# Fitting a nanobody to a YdeI/OmpD-associated family protein

A site that mixes aromatic side chains, backbone groups and polar loops poses a double problem. A binder must cover the nonpolar surface closely while supplying partners for the polar groups it takes out of water. Here the site belongs to a YdeI/OmpD-associated family protein from a Candidatus Woesearchaeota archaeon.

Target sequence: MVTKDEAKRYLCDAAPEQCFWINNGPILKNIEELANALPGMAEDTFRHHVNNEKNDFSSWVRDVIGDQKLANELASSKNRDSALKKIRNRLNSLKKKAG

Starting nanobody: EVQLVESGGGLVQTGGSLRLSCTASGSIRGFDQMGWYRQVPGTQYELVAGINSGGSITYEDSVKGRFTISRDNAKNTLYLQMNSLKPEDTGMYYCAGVLIGGYTPSWGQGTQVTVSS

Modelled complex:
């Protein structure tokens, strides 16, 4: 169970040097911005970050945002729609907990 | 590790111009995306301008029409041409870039820009 303080922290902006730079796309400061970017993301852009060799979104959420549960769920996501659903569900849960 | 080195900052009067340069220790072609960030002491960093490997450019709204970002691969340099400078543009300016295959930036040490009234 995530605490209120943890939920607030996971929703915060990353430091500028730790923001996610989507290949040929926007710079993301937090997980909500990632959720907003996924619906319009070209498949080639998604596959640049999520492929058989890596999942940059999972890595960023784990190492920068610090949300291990979401990072694990993203690591098993095979496509953009699955990733988006997991992020949206997590955002709703975190926002409710943070108040 | 790739290093980025900024130069070209200084003191300028309102309405003046400066051209910032950022030279990479490796090839600038090794970056997928590059950009300029600025910080006024006591505030958060803000993106000023960015450019990706495909040539797409993004500007922060307050600098549109006044600032121009560009790359010169032959000189291995990223530029920021700053025209019509205002006191509000005062701050430390940082060059940053994301290497091919990466997703977070490498940062330079910064160059100070001061715009006097």
């Amino acid at each position: 169970m995530v605490t209120k303080d943890e939920a607030k922290r996971y929703l915060c902006d990353a430091a500028p040097e730790q923001c996610f730079w989507i290949n040929n796309g926007p710079i993301l400061k937090n997980i909500e911005e990632l959720a907003n970017a996924l619906p319009g993301m070209a498949e080639d852009t998604f596959r640049h970050h999520v492929n058989n060799e890596k999942n940059d979104f999972s890595s960023w959420v784990r190492d920068v945002i610090g949300d291990q549960k979401l990072a694990n769920e993203l690591a098993s996501s095979k496509n953009r729609d699955s990733a988006l659903k997991k992020i949206r569900n997590r955002l709703n849960s975190l926002k409710k907990k943070a108040g | 590790e790739v290093q980025l080195v900024e130069s070209g900052g200084g003191l300028v009067q309102t309405g003046g111009s400066l051209r910032l340069s950022c030279t990479a220790s490796g090839s600038i072609r090794g970056f997928d995306q590059m950009g300029w960030y600025r910080q006024v002491p006591g505030t958060q960093y803000e993106l000023v301008a960015g450019i990706n490997s495909g040539g797409s450019i993004t500007y922060e709204d307050s600098v549109k029409g006044r600032f121009t970002i560009s790359r010169d691969n032959a000189k291995n340099t990223l530029y920021l041409q700053m025209n019509s400078l205002k006191p509000e543009d005062t701050g430390m300016y940082y060059c940053a870039g994301v290497l091919i295959g990466g997703y977070t930036p490498s940062w330079g040490q910064g160059t100070q820009v001061t715009v006097s009234s």

All structures and changes in binding described here are computed, and none is measured. Numbering is sequential along each chain, following no antibody scheme, and residues are the binder's unless marked as the target's.

Initially, CDR1, CDR3 and framework residue Y37 surround target W21, CDR2 reaches target N24, and framework residues Y45 and W107 meet target P16. Each trial modifies the best design so far, and its substitutions are kept only if it ranks better.

## Trial 1: D32Y

D32Y puts a large ring in CDR1, where the aspartate only grazes target N23 and H48. Predicted affinity falls. The variant has no reliable pose, and such faint original contacts do not explain the loss.

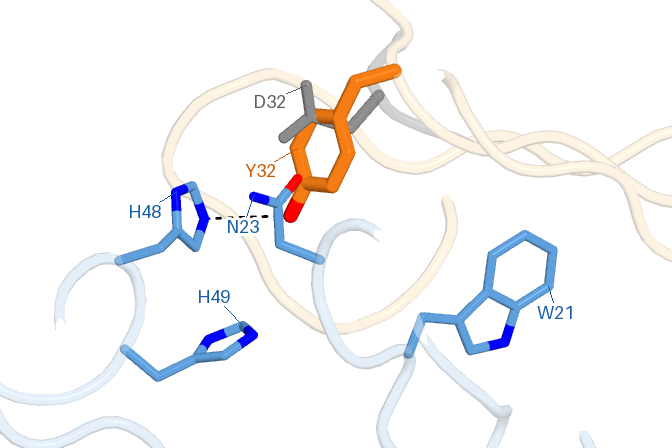
D32Y near target N23 and H48, with the old side chain gray, the new one orange and target residues blue. Dashes in these pictures mark polar contacts in a single prediction; the text goes by what most predictions agree on, which may be fewer bonds.

## Trial 2: Y103G

Y103G removes a CDR3 side chain that lies against target F20, D56, S59 and W60, at a position sharing a backbone hydrogen bond with target W21. The design ranks far worse. Its placement becomes uncertain, probably because glycine both gives up the ring's packing and loosens the bonded backbone.

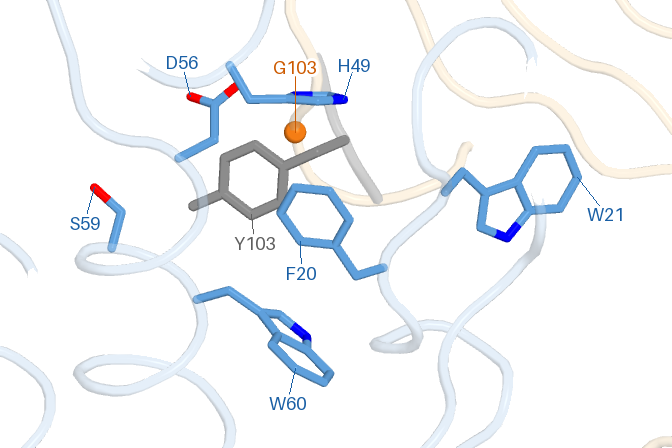
Y103G overlaid on the earlier pose, with target F20, W21 and W60.

## Trial 3: A96F/Y103L/P105L

In CDR3, A96F and P105L enlarge residues touching target W21, while Y103L replaces the ring beside target F20 and W60. Predicted affinity falls steeply, and no dependable pose emerges. Crowding and lost aromatic contact may both contribute.

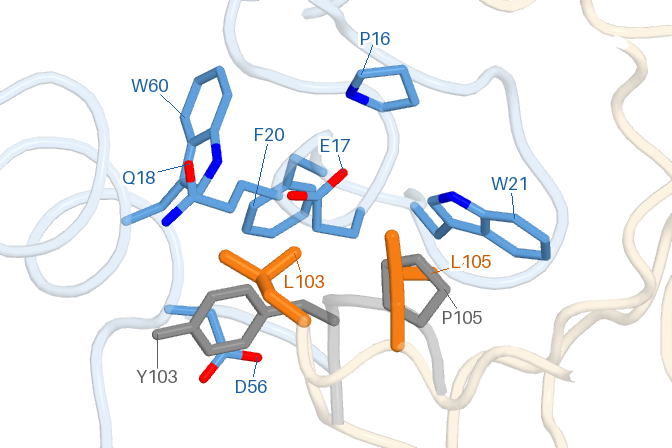
Y103L/P105L overlaid on the earlier pose, with target F20, W21 and W60.

## Trial 4: Y103S

Y103S retains a hydroxyl but drops the ring that meets target F20 and W60. The variant is predicted to bind far worse. Its contacts are uncertain, but the parallel with glycine suggests that this position needs nonpolar bulk.

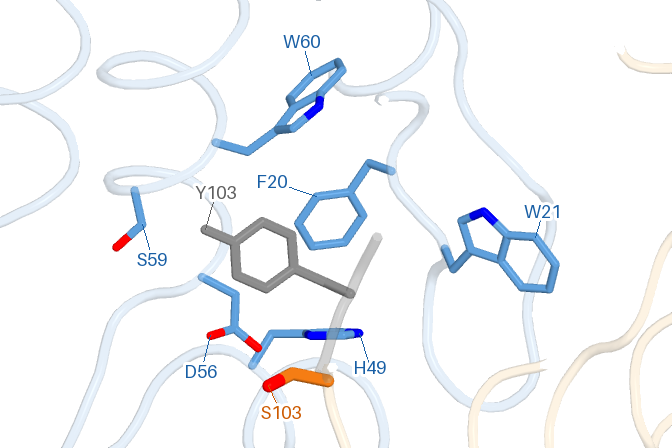
Y103S among target F20, D56, S59 and W60.

## Trial 5: D32N/N52R/Y103G

D32N neutralizes a charge near target N23 and H48, N52R replaces CDR2's hydrogen-bond partner for target N24, and Y103G removes the ring beside target W60. The combination ranks far worse and cannot be placed reliably. Y103G alone could account for that, leaving the other effects unknown.

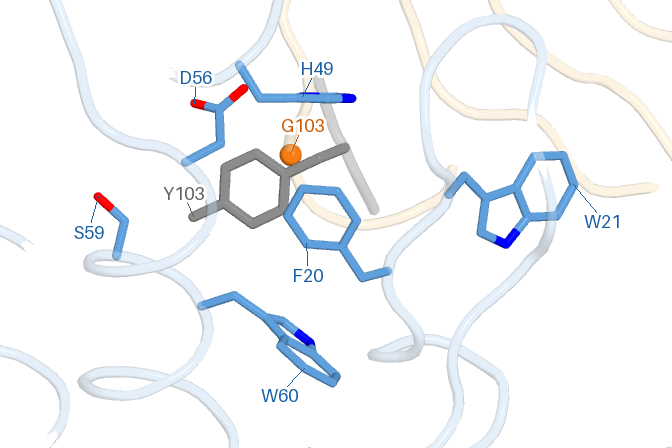
Y103G overlaid on the earlier pose, beside target F20, D56 and W60.

## Trial 6: M34L

M34L exchanges one hydrophobic CDR1 side chain for another at the fringe of target W21. Predicted affinity is essentially unchanged, so methionine stays. Leucine makes the same glancing contact, apparently too marginal to distinguish them.

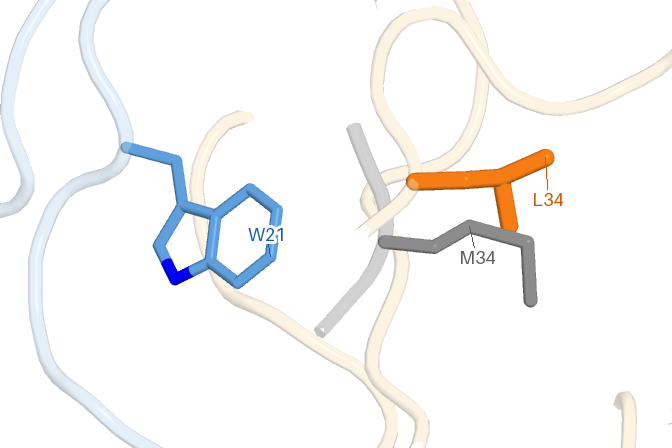
M34L near target W21.

## Trial 7: N52Y

N52Y replaces the CDR2 amide that hydrogen-bonds to target N24. The design ranks about the same and is set aside. Tyrosine rests against that target residue instead, so either packing offsets the lost bond or the bond contributes little.

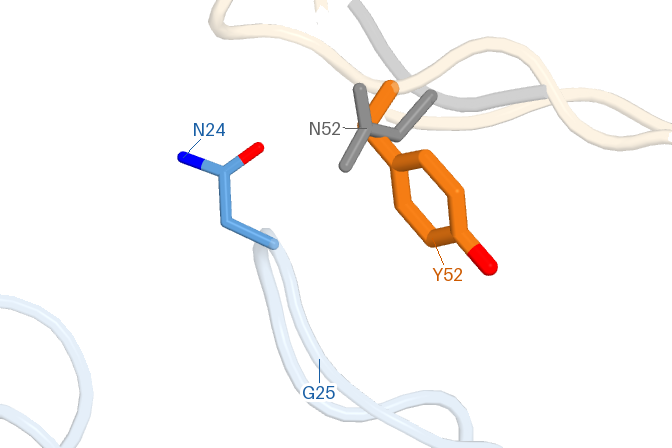
N52Y beside target N24 and G25.

## Trial 8: M34W/S53Q/T104A

M34W enlarges a residue skimming target W21, S53Q alters a CDR2 position without steady contact, and T104A trims a CDR3 residue lying against target Q18. Predicted affinity falls. With the pose uncertain, added bulk and lost packing are both plausible causes.

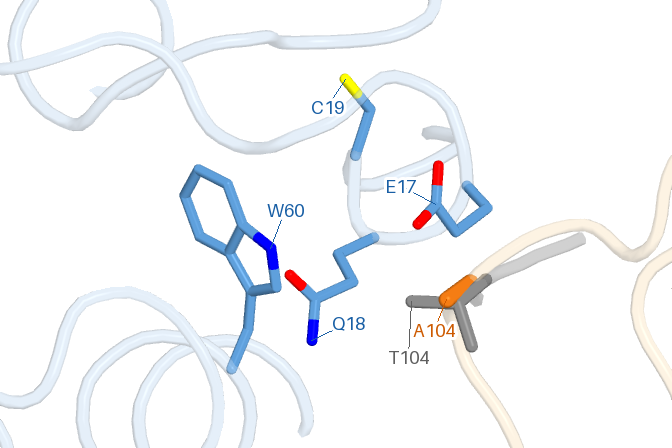
T104A near target E17, Q18 and C19.

## Trial 9: G54L

G54L adds a side chain to a CDR2 position with no lasting target contact. The ranking holds level, and glycine stays. Leucine finds no steady partner either, and a new hydrogen bond from D32 to target H48 brings no evident net gain.

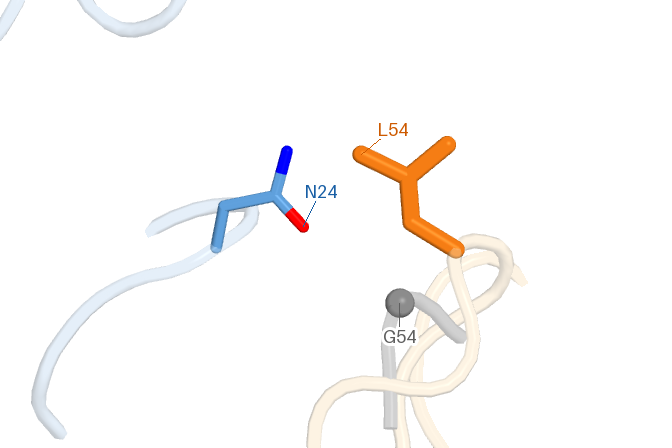
G54L near target N24.

## Trial 10: G35F/S53N/G97P

G35F in CDR1 and G97P in CDR3 replace glycines that brush target W21, while S53N changes a residue without a steady partner. The result ranks far worse, with no trustworthy pose. The glycines may leave room for the target's indole ring, and proline may also distort CDR3.

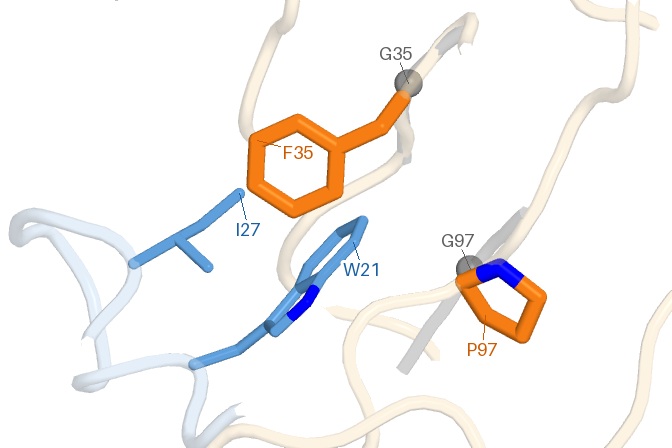
G35F/G97P overlaid on the earlier pose, with target W21 and I27.

## Trial 11: V98S

V98S makes a CDR3 residue touching target W21 smaller and polar. Predicted affinity hardly moves, and valine is retained. Serine keeps the contact, which suggests that this position does not require a hydrophobic side chain.

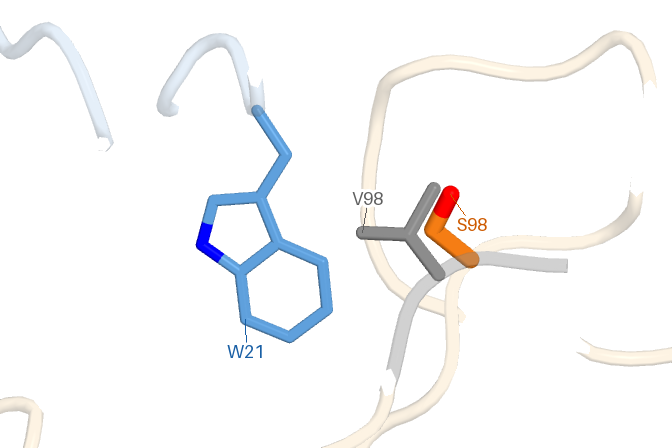
V98S beside target W21.

## Trial 12: Y103L

Y103L, now alone, substitutes a branched aliphatic group for the ring against target F20, D56, S59 and W60. The design ranks worse, though less severely than with glycine or serine. The pose is unresolved, but leucine plausibly supplies some nonpolar bulk without the ring's flat shape.

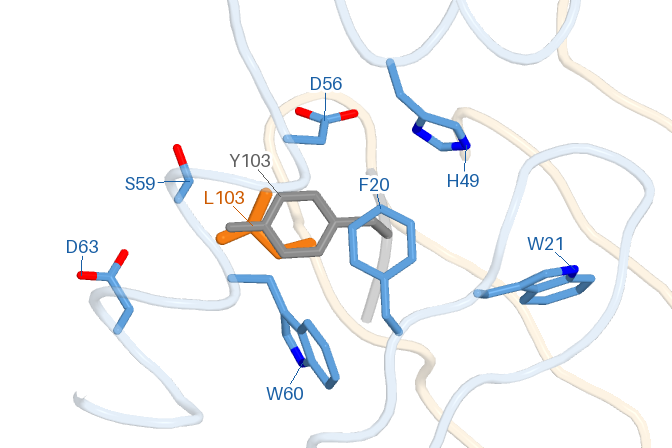
Y103L among target F20, D56, S59 and W60.

## Trial 13: G35S/G97T/P105F

G35S and G97T add side chains at the edge of target W21, and P105F replaces the proline resting on it. Predicted affinity falls sharply. No clear binding mode remains, consistent with crowding around the indole, although no single substitution can be blamed.

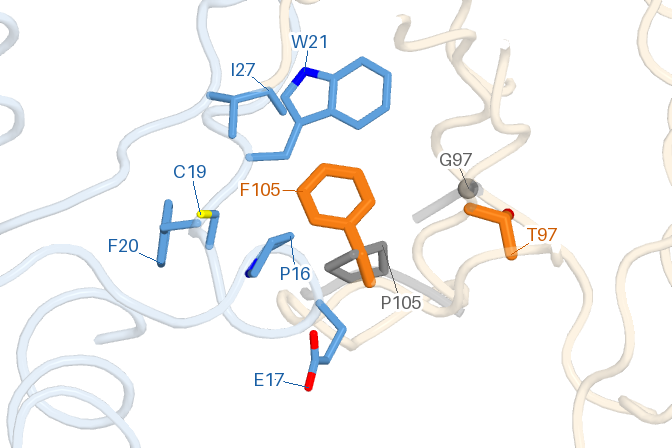
G97T/P105F near target C19, W21 and I27.

## Trial 14: G35V/G101W/P105L

G35V and P105L enlarge residues in light and close contact, respectively, with target W21, while G101W replaces a CDR3 glycine grazing target K54. The variant is predicted to bind far worse and lacks a credible pose. Crowding or an altered CDR3 conformation could be responsible.

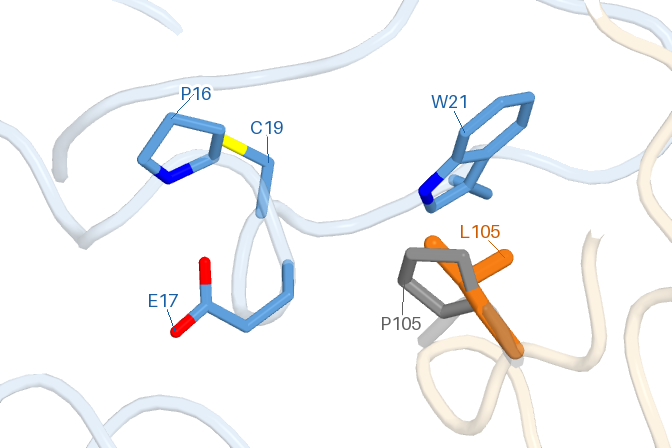
P105L near target P16, C19 and W21.

## Trial 15: T104G

T104G removes the side chain that leans on target Q18. The design ranks worse, and its geometry is uncertain. Besides making that contact, the branched threonine may steady the backbone between Y103 and P105.

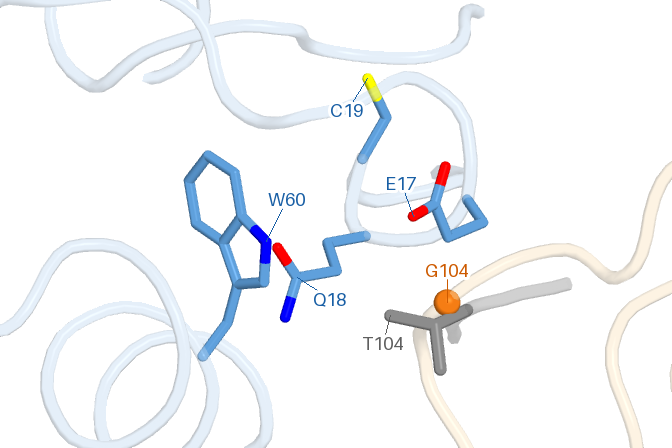
T104G near target E17, Q18 and C19.

## Trial 16: Q33I/V98Y/T104I

Q33I replaces a CDR1 glutamine that touches target W21 and hydrogen-bonds to the backbone of target I22. V98Y and T104I enlarge residues against target W21 and Q18, respectively. Predicted affinity falls a long way, leaving the starting nanobody as the best design so far. No pose is convincing, but isoleucine's side chain cannot hydrogen-bond, and the added bulk may compound that loss.

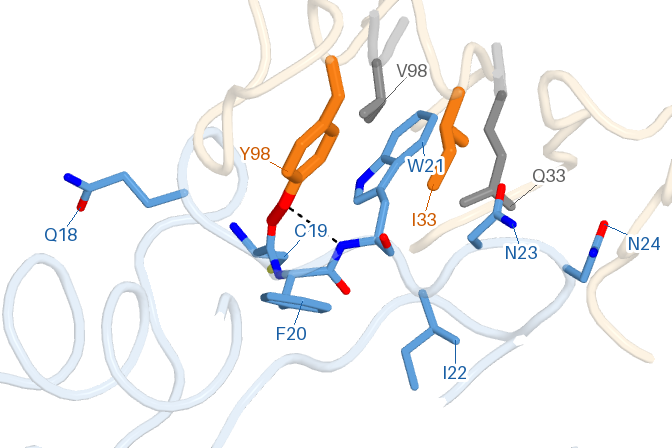
Q33I/V98Y near target W21, I22 and N23.

## Trial 17: D32S/G54D/Y103F

D32S shortens the residue grazing target N23 and H48, G54D adds a carboxylate where there is no steady contact, and Y103F removes the hydroxyl from the ring against target F20, D56, S59 and W60. Predicted affinity rises greatly, and all three substitutions are carried forward.

F103 keeps tyrosine's neighbours and backbone hydrogen bond, while S32 has no steady contact. D54 lies against target N24 and makes a backbone hydrogen bond with it. S53 gains a hydrogen bond to target N23, and N52 loses its bond to target N24. The gain could reflect this rearranged polar network, or a ring that no longer has to strip water from a hydroxyl, but no variant separates the effects.

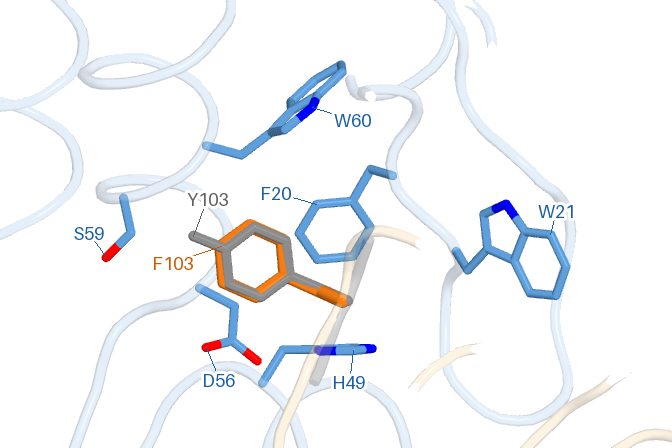
Y103F among target F20, D56, S59 and W60.

## Trial 18: V98N

V98N, added to D32S/G54D/Y103F, puts an amide where valine touches target W21. The design ranks far better, and the substitution is kept.

Asparagine still meets the indole. Elsewhere, framework Q44 gains contact with target K29, P105 reaches target I27, and Y37 leaves target W21. Q33 recovers the hydrogen bond to the backbone of target I22 seen in the starting design. The nanobody may therefore settle a little differently on the site. Polarity alone seems an insufficient reason, since serine is neutral here in the starting background.

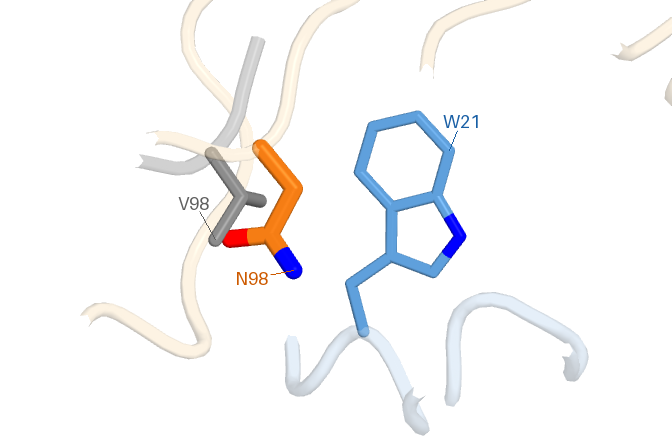
V98N beside target W21.

## The design with D32S/G54D/V98N/Y103F

The best design overall carries these four substitutions. It is predicted to bind far better than the start, and its interface is modelled with confidence.

Final sequence: EVQLVESGGGLVQTGGSLRLSCTASGSIRGFSQMGWYRQVPGTQYELVAGINSDGSITYEDSVKGRFTISRDNAKNTLYLQMNSLKPEDTGMYYCAGNLIGGFTPSWGQGTQVTVSS

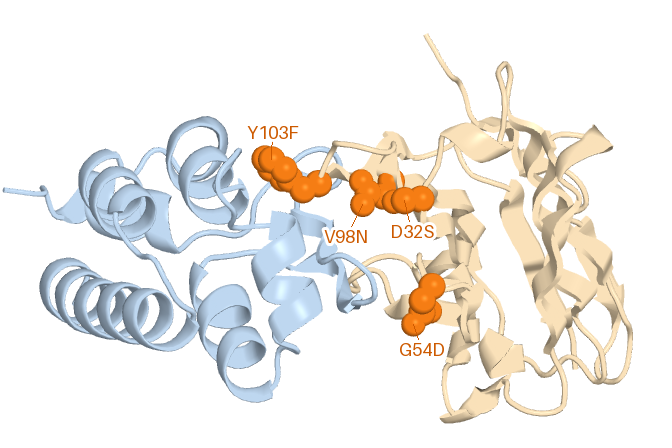
The final complex, with the target pale blue, the binder pale orange and the D32S/G54D/V98N/Y103F side chains as orange spheres.

## What this target asks of a binder

The predictions favor an aromatic ring at binder position 103, lying against target F20, D56, S59 and W60 while its backbone pairs with target W21. The best design uses phenylalanine. Leucine is a poor replacement for the ring, and glycine and serine are poorer still. Next door, threonine at 104 is preferred to glycine against target Q18.

Around target W21, they favor a close enclosure of modest side chains: Q33, A96, P105 and asparagine at 98, with glycines at 35 and 97. Polar groups suit the rim, where S53 and D54 meet target N23 and N24, and Q44 bonds to target K29. Framework aromatics Y37, Y45 and W107 cover target P16 and I27.

The clearest change to avoid is losing the ring at 103. The predictions also disfavor larger residues at 35, 96, 97 and 105, although that warning rests on combined substitutions alone.